Antibody Fv variants against a bacterial helix-turn-helix domain protein

The target was a bacterial helix-turn-helix domain protein, of which the sequence used may represent one domain. The site lay in its N-terminal third, a stretch of helices and loops rich in charged and polar side chains.

Target sequence: MLNEALRLMRVFHDMKQKELAEKLGISKSHLSEIESGKKVPTLALLNRYSEVFGIPVSSIMFFSENLNSGVKIEKARTFVSSKILALMKFIAERSGHTHAE

Starting Fv: VH: QVQLVQSGAEVKKPGASVKVSCKAFGYTSINHDIHWVRQAPGQGLEWVGWISIRKDFTRYAQKFQGRVTMTRDTSISTAYMELSRLRSDDTAVYYCARTGPDDLDPLDSWGQGTMVTVSS VL: DIQMTQSPSSVSASVGDRVTIACQASQYISNHLNWYQQRPGKAPQLLIYAASNLHSGVPSRFSGSGSGTDFTLTINSLQPEDFATYYCQQDDKIPLTFGGGTKLEIK

All structures and binding outcomes reported here were computed, not measured. The prefixes H: and L: mark the binder's heavy and light chains, and residues without a prefix belong to the target. Numbering runs sequentially along each chain and follows no antibody scheme. Each candidate was made from, and compared with, the best design so far, called the parent. The first parent was the starting Fv, which could not be placed on the target with confidence.

(1) H:Asn31 to Asp, in CDR-H1, left predicted binding essentially unchanged. The edit added a negative charge while preserving side-chain size. Neither version of the Fv had a reliable pose, so no contacts could be compared, and the parent was kept.

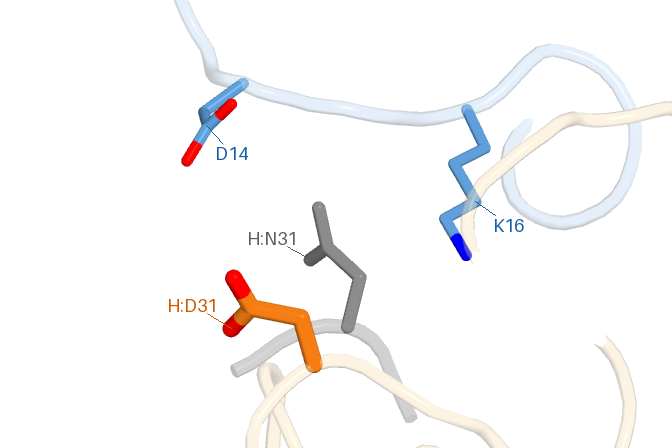
H:Asn31 to Asp, with the old side chain in gray, the new one in orange, and target residues Asp14 and Lys16 in blue. The close-ups each come from a single predicted structure, whose polar contacts are dashed; some don't hold up in repeat predictions, and the text doesn't count them.

(2) L:Asp92 to Trp, in CDR-L3, reduced predicted binding. A small acid gave way to a bulky aromatic ring. With the binding mode still uncertain, the cost could not be traced to either lost charge or added bulk.

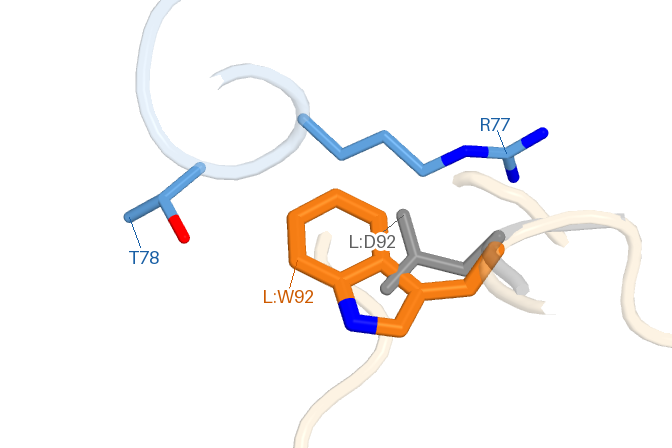
L:Asp92 to Trp with target Arg77 and Thr78, the parent superimposed on the candidate's pose.

(3) With H:Phe57 to Leu in CDR-H2, and H:Asp102 to Leu and H:Asp105 to Glu in CDR-H3, predicted binding was reduced. The candidate gave up an aromatic ring and one acid, and lengthened another acid. No dependable contacts were available to show which change mattered.

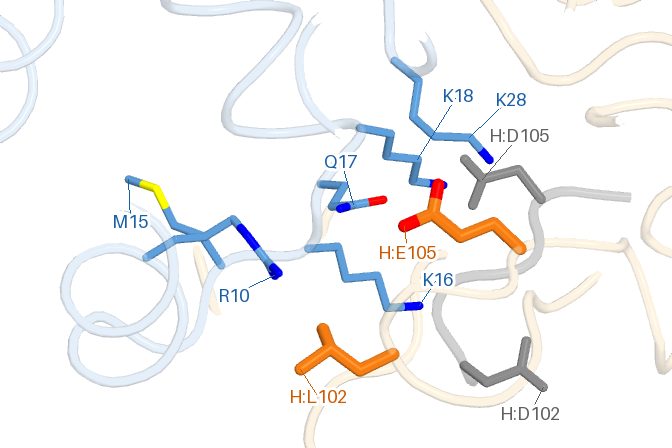
H:Asp105 to Glu and H:Asp102 to Leu, with target Arg10, Met15, Lys16, Gln17, Lys18 and Lys28.

(4) H:Asp102 to Ala and H:Asp105 to Tyr in CDR-H3, together with L:Asp92 to His in CDR-L3, reduced predicted binding. Removing three acids at once may have been a poor match for a lysine-rich site, although no trustworthy pose supported that inference.

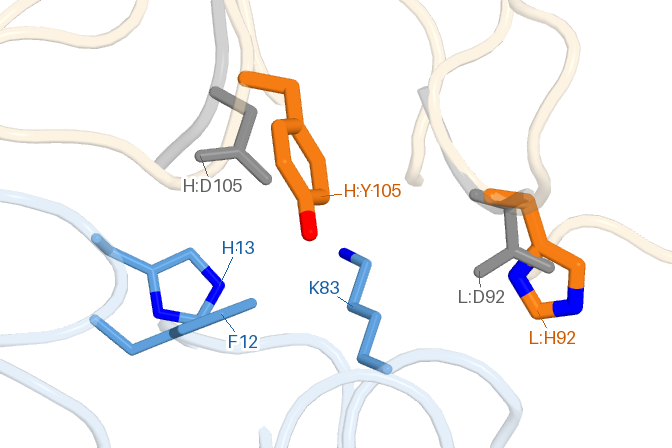
H:Asp105 to Tyr and L:Asp92 to His with target Phe12, His13 and Lys83, the parent overlaid on the candidate's pose.

(5) This candidate combined H:Asp33 to Tyr in CDR-H1, H:Lys55 to Leu in CDR-H2 and L:Asp91 to Tyr in CDR-L3. Predicted binding was reduced. Trading three charged side chains for more hydrophobic ones did not settle the Fv on the target, and their separate effects remained unknown.

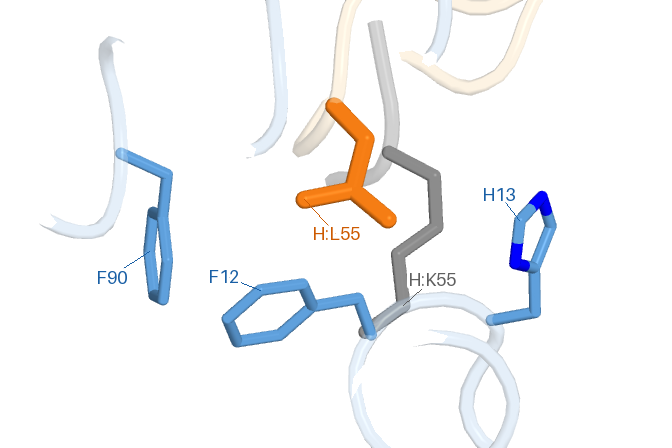
H:Lys55 to Leu with target Phe12, His13 and Phe90, the parent superimposed on the candidate's pose.

(6) After H:Arg54 to Lys in CDR-H2, with H:Gly100 to Asp and H:Asp102 to Tyr in CDR-H3, predicted binding was reduced. The first edit preserved a positive charge, while the others shifted an acid along the loop, added a ring and removed a flexible glycine. The placement remained too uncertain to suggest a cause.

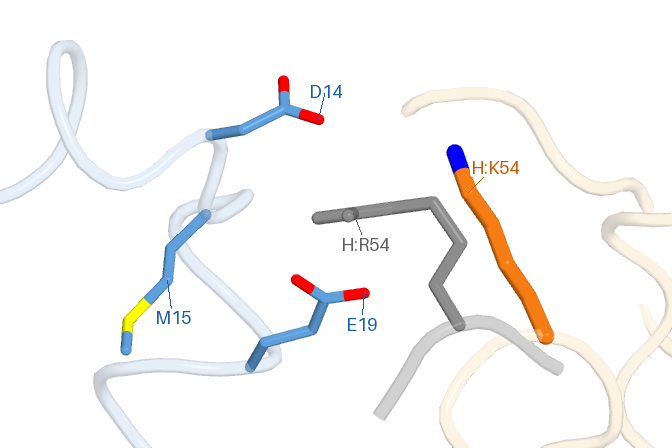
H:Arg54 to Lys, shown with target Asp14, Met15 and Glu19.

(7) For H:Trp50 to Thr, in CDR-H2, predicted binding was about unchanged. Replacing the large indole with a small polar group had no evident cost, but without a settled pose this said little about the ring's role in a formed interface. The edit was not carried forward.

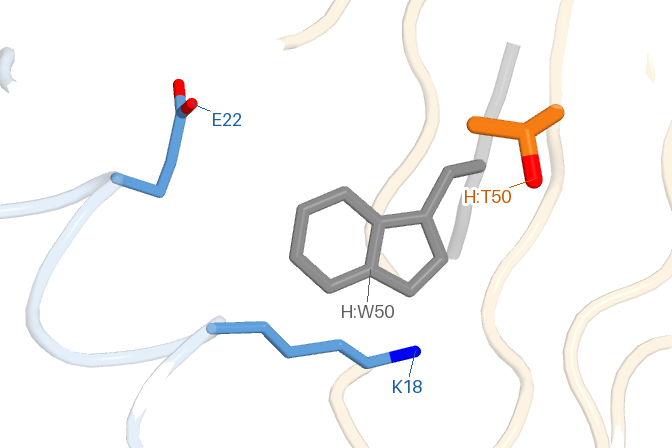
H:Trp50 to Thr, shown with target Lys18 and Glu22.

(8) L:Asp92 to Glu, in CDR-L3, reduced predicted binding. The charge was retained and the side chain grew by one methylene. Taken with the Trp result, this suggested a preference for the short Asp, though no reliable contacts explained it. The starting Fv remained the parent.

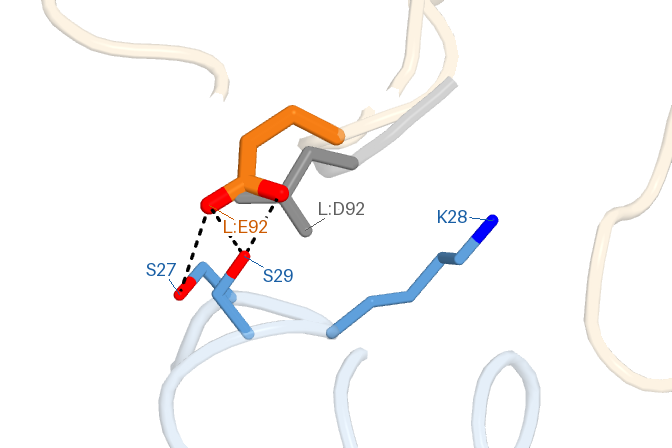
L:Asp92 to Glu, shown with target Ser27, Lys28 and Ser29.

(9) L:His32 to Tyr, in CDR-L1, improved predicted binding. Whereas the parent had lacked a credible pose, the candidate adopted one, with L:Tyr32 resting against Lys28 and Ser29. The larger ring plausibly offered a better surface for the aliphatic part of the lysine. This candidate became the parent.

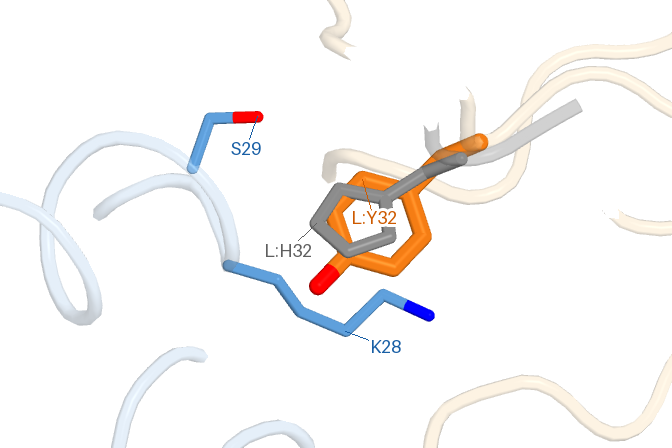
L:His32 to Tyr, shown with target Lys28 and Ser29.

(10) L:Ser30 to His and L:Tyr32 to Thr in CDR-L1, with L:Asp92 to Gln in CDR-L3, greatly reduced predicted binding. In the parent, L:Ser30 had only grazed Ser29, while L:Tyr32 lay against Lys28 and Ser29. L:Asp92 had hydrogen-bonded to the backbone of both residues and to the Ser29 side chain. The candidate no longer had a reliable pose. Losing the ring and disturbing those hydrogen bonds were likely causes, but the edits were not separated.

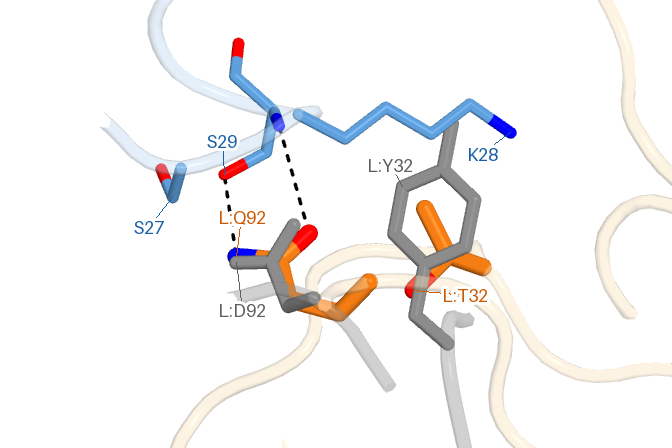
L:Asp92 to Gln and L:Tyr32 to Thr, with target Ser27, Lys28 and Ser29.

(11) When H:Trp50 to Asn and H:Arg54 to His in CDR-H2 were combined with L:Tyr28 to Thr in CDR-L1, predicted binding was reduced. H:Trp50 had packed against Glu22, and L:Tyr28 against Ser29. H:Arg54 had formed salt bridges with Asp14 and Glu19 and a hydrogen bond to the Asp14 backbone, although it also lay against the like-charged Lys16. The candidate could not be placed confidently, perhaps because the smaller side chains no longer reached these partners.

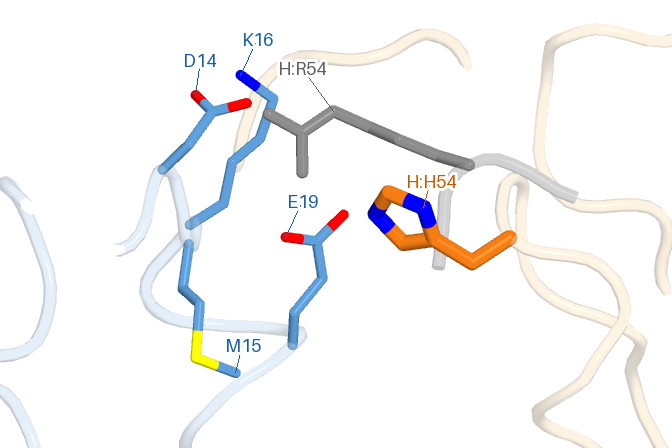
H:Arg54 to His with target Asp14, Met15, Lys16 and Glu19, the candidate overlaid on the parent's pose.

(12) H:Gly100 to Tyr, in CDR-H3, reduced predicted binding. The glycine had made only marginal contact with Lys18, and with tyrosine the pose became uncertain. The loop may have needed glycine's small size or backbone freedom, a reading also compatible with candidate 6, which included Asp here.

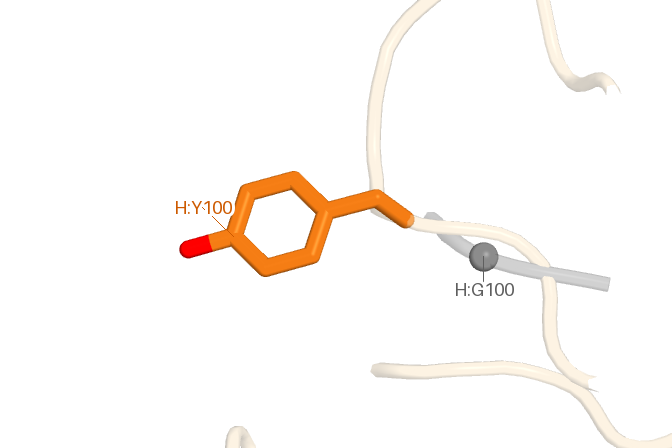
H:Gly100 to Tyr, with no target residue near enough to be drawn.

(13) With H:Thr99 to Asp, in CDR-H3, predicted binding was improved. The threonine had scarcely reached Lys18, whereas the aspartate formed salt bridges with both Lys16 and Lys18. Pairing one carboxylate with two nearby amines probably accounted for the gain. Elsewhere, H:Asp33 gained packing against Lys18, H:His35 a hydrogen bond to it, and H:Lys55 a salt bridge with Glu19. H:Arg54 lost its hydrogen bond to the Asp14 backbone, along with its like-charge contact with Lys16. The edit joined L:Tyr32 in the parent.

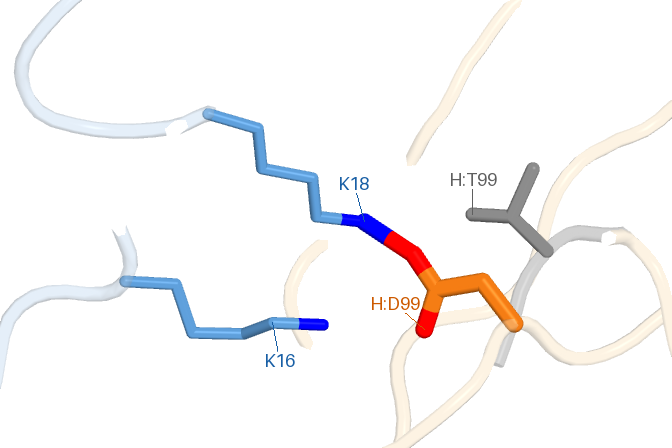
H:Thr99 to Asp, shown with target Lys16 and Lys18.

(14) H:Lys55 to Ser in CDR-H2, with L:Asp91 to Glu and L:Lys93 to Arg in CDR-L3, improved predicted binding. H:Lys55 had packed against Asp14 and Glu19, hydrogen-bonding to the backbone of the first and forming a salt bridge with the second. The serine made only a hydrogen bond to Glu19. L:Glu91 kept the salt bridge with Lys28 but lost a backbone hydrogen bond to it, and L:Arg93 lay against Ser27 as the lysine had. H:Phe57 gained packing against Glu19 and Glu22, while H:Arg54 lost its salt bridge with Asp14. These mixed changes did not clearly explain the gain or single out one edit. All three were carried forward.

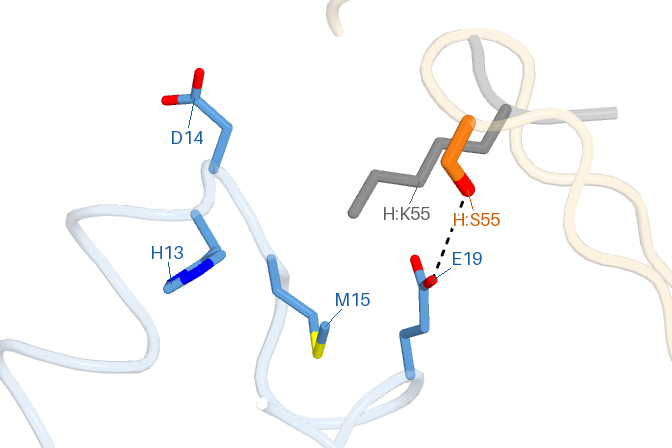
H:Lys55 to Ser, shown with target His13, Asp14, Met15 and Glu19.

(15) This candidate carried H:Asp99 to Thr and H:Leu104 to Gly in CDR-H3, and L:Tyr32 to Phe in CDR-L1. Predicted binding was sharply reduced. At H:99, the salt bridges with Lys16 and Lys18 gave way to a hydrogen bond to Lys16. H:Gly104 lacked the leucine's faint contact with Lys28, while L:Phe32 preserved the packing against Lys28 and Ser29. H:Asp33 lost its packing against Lys18, and H:Asp103 its backbone hydrogen bond to Lys28. New salt bridges, from H:Asp33 to Lys16 and H:Arg54 to Asp14, did not compensate. Given candidate 13, losing the acid probably contributed, though a more flexible loop or the missing tyrosine hydroxyl may also have mattered. The parent was kept.

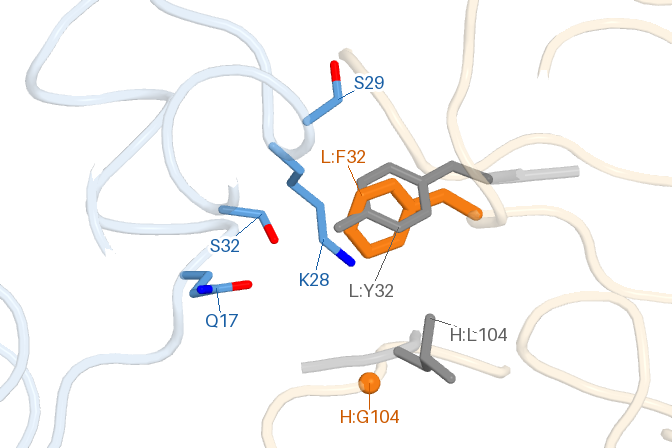
L:Tyr32 to Phe and H:Leu104 to Gly, with target Gln17, Lys28, Ser29 and Ser32.

Candidate 14 ranked highest in the series. It differed from the starting Fv in carrying H:Ser55, H:Asp99, L:Tyr32, L:Glu91 and L:Arg93. Its predicted binding was greatly improved over the start, and its interface was modelled with moderate confidence.

Final Fv: VH: QVQLVQSGAEVKKPGASVKVSCKAFGYTSINHDIHWVRQAPGQGLEWVGWISIRSDFTRYAQKFQGRVTMTRDTSISTAYMELSRLRSDDTAVYYCARDGPDDLDPLDSWGQGTMVTVSS VL: DIQMTQSPSSVSASVGDRVTIACQASQYISNYLNWYQQRPGKAPQLLIYAASNLHSGVPSRFSGSGSGTDFTLTINSLQPEDFATYYCQQEDRIPLTFGGGTKLEIK

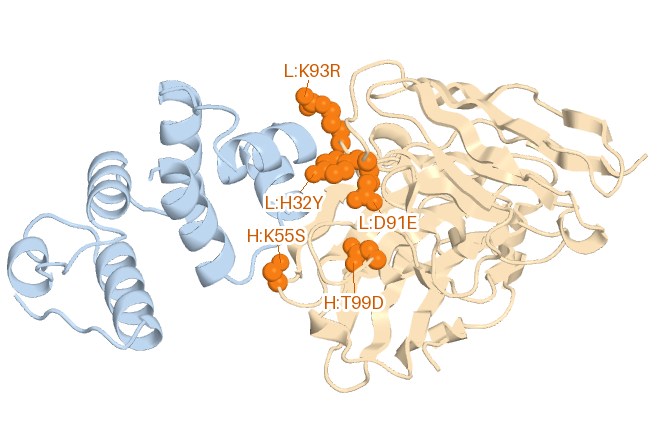
The whole final complex, with the target in pale blue, the binder in pale orange and side chains that differ from the start as orange spheres.

Overall, the predictions favored acidic side chains facing the target's Lys16, Lys18 and Lys28. H:Asp99, supported by a single-edit comparison, bridged the first two. H:Asp33 paired with Lys18, which also hydrogen-bonded to H:His35. H:Asp105 paired with Lys16 and Lys28, L:Glu91 with Lys28, and H:Asp103 with the nearby Arg10. At Lys28 and Ser29, the predictions favored Tyr at L:32 for packing and a short Asp at L:92 for hydrogen bonding, both also supported by single edits.

Around Glu19 and Glu22, the model placed the aromatic rings of H:Trp50 and H:Phe57, a hydrogen bond from H:Ser55 and a salt bridge from H:Arg59, although none was shown individually to be necessary. The predictions disfavored a bulky replacement for H:Gly100, whose backbone hydrogen-bonded to Lys16 in the final model, and larger residues at L:92. They also disfavored combinations that stripped acids from CDR-H3 or replaced the contacting aromatic rings with small polar side chains.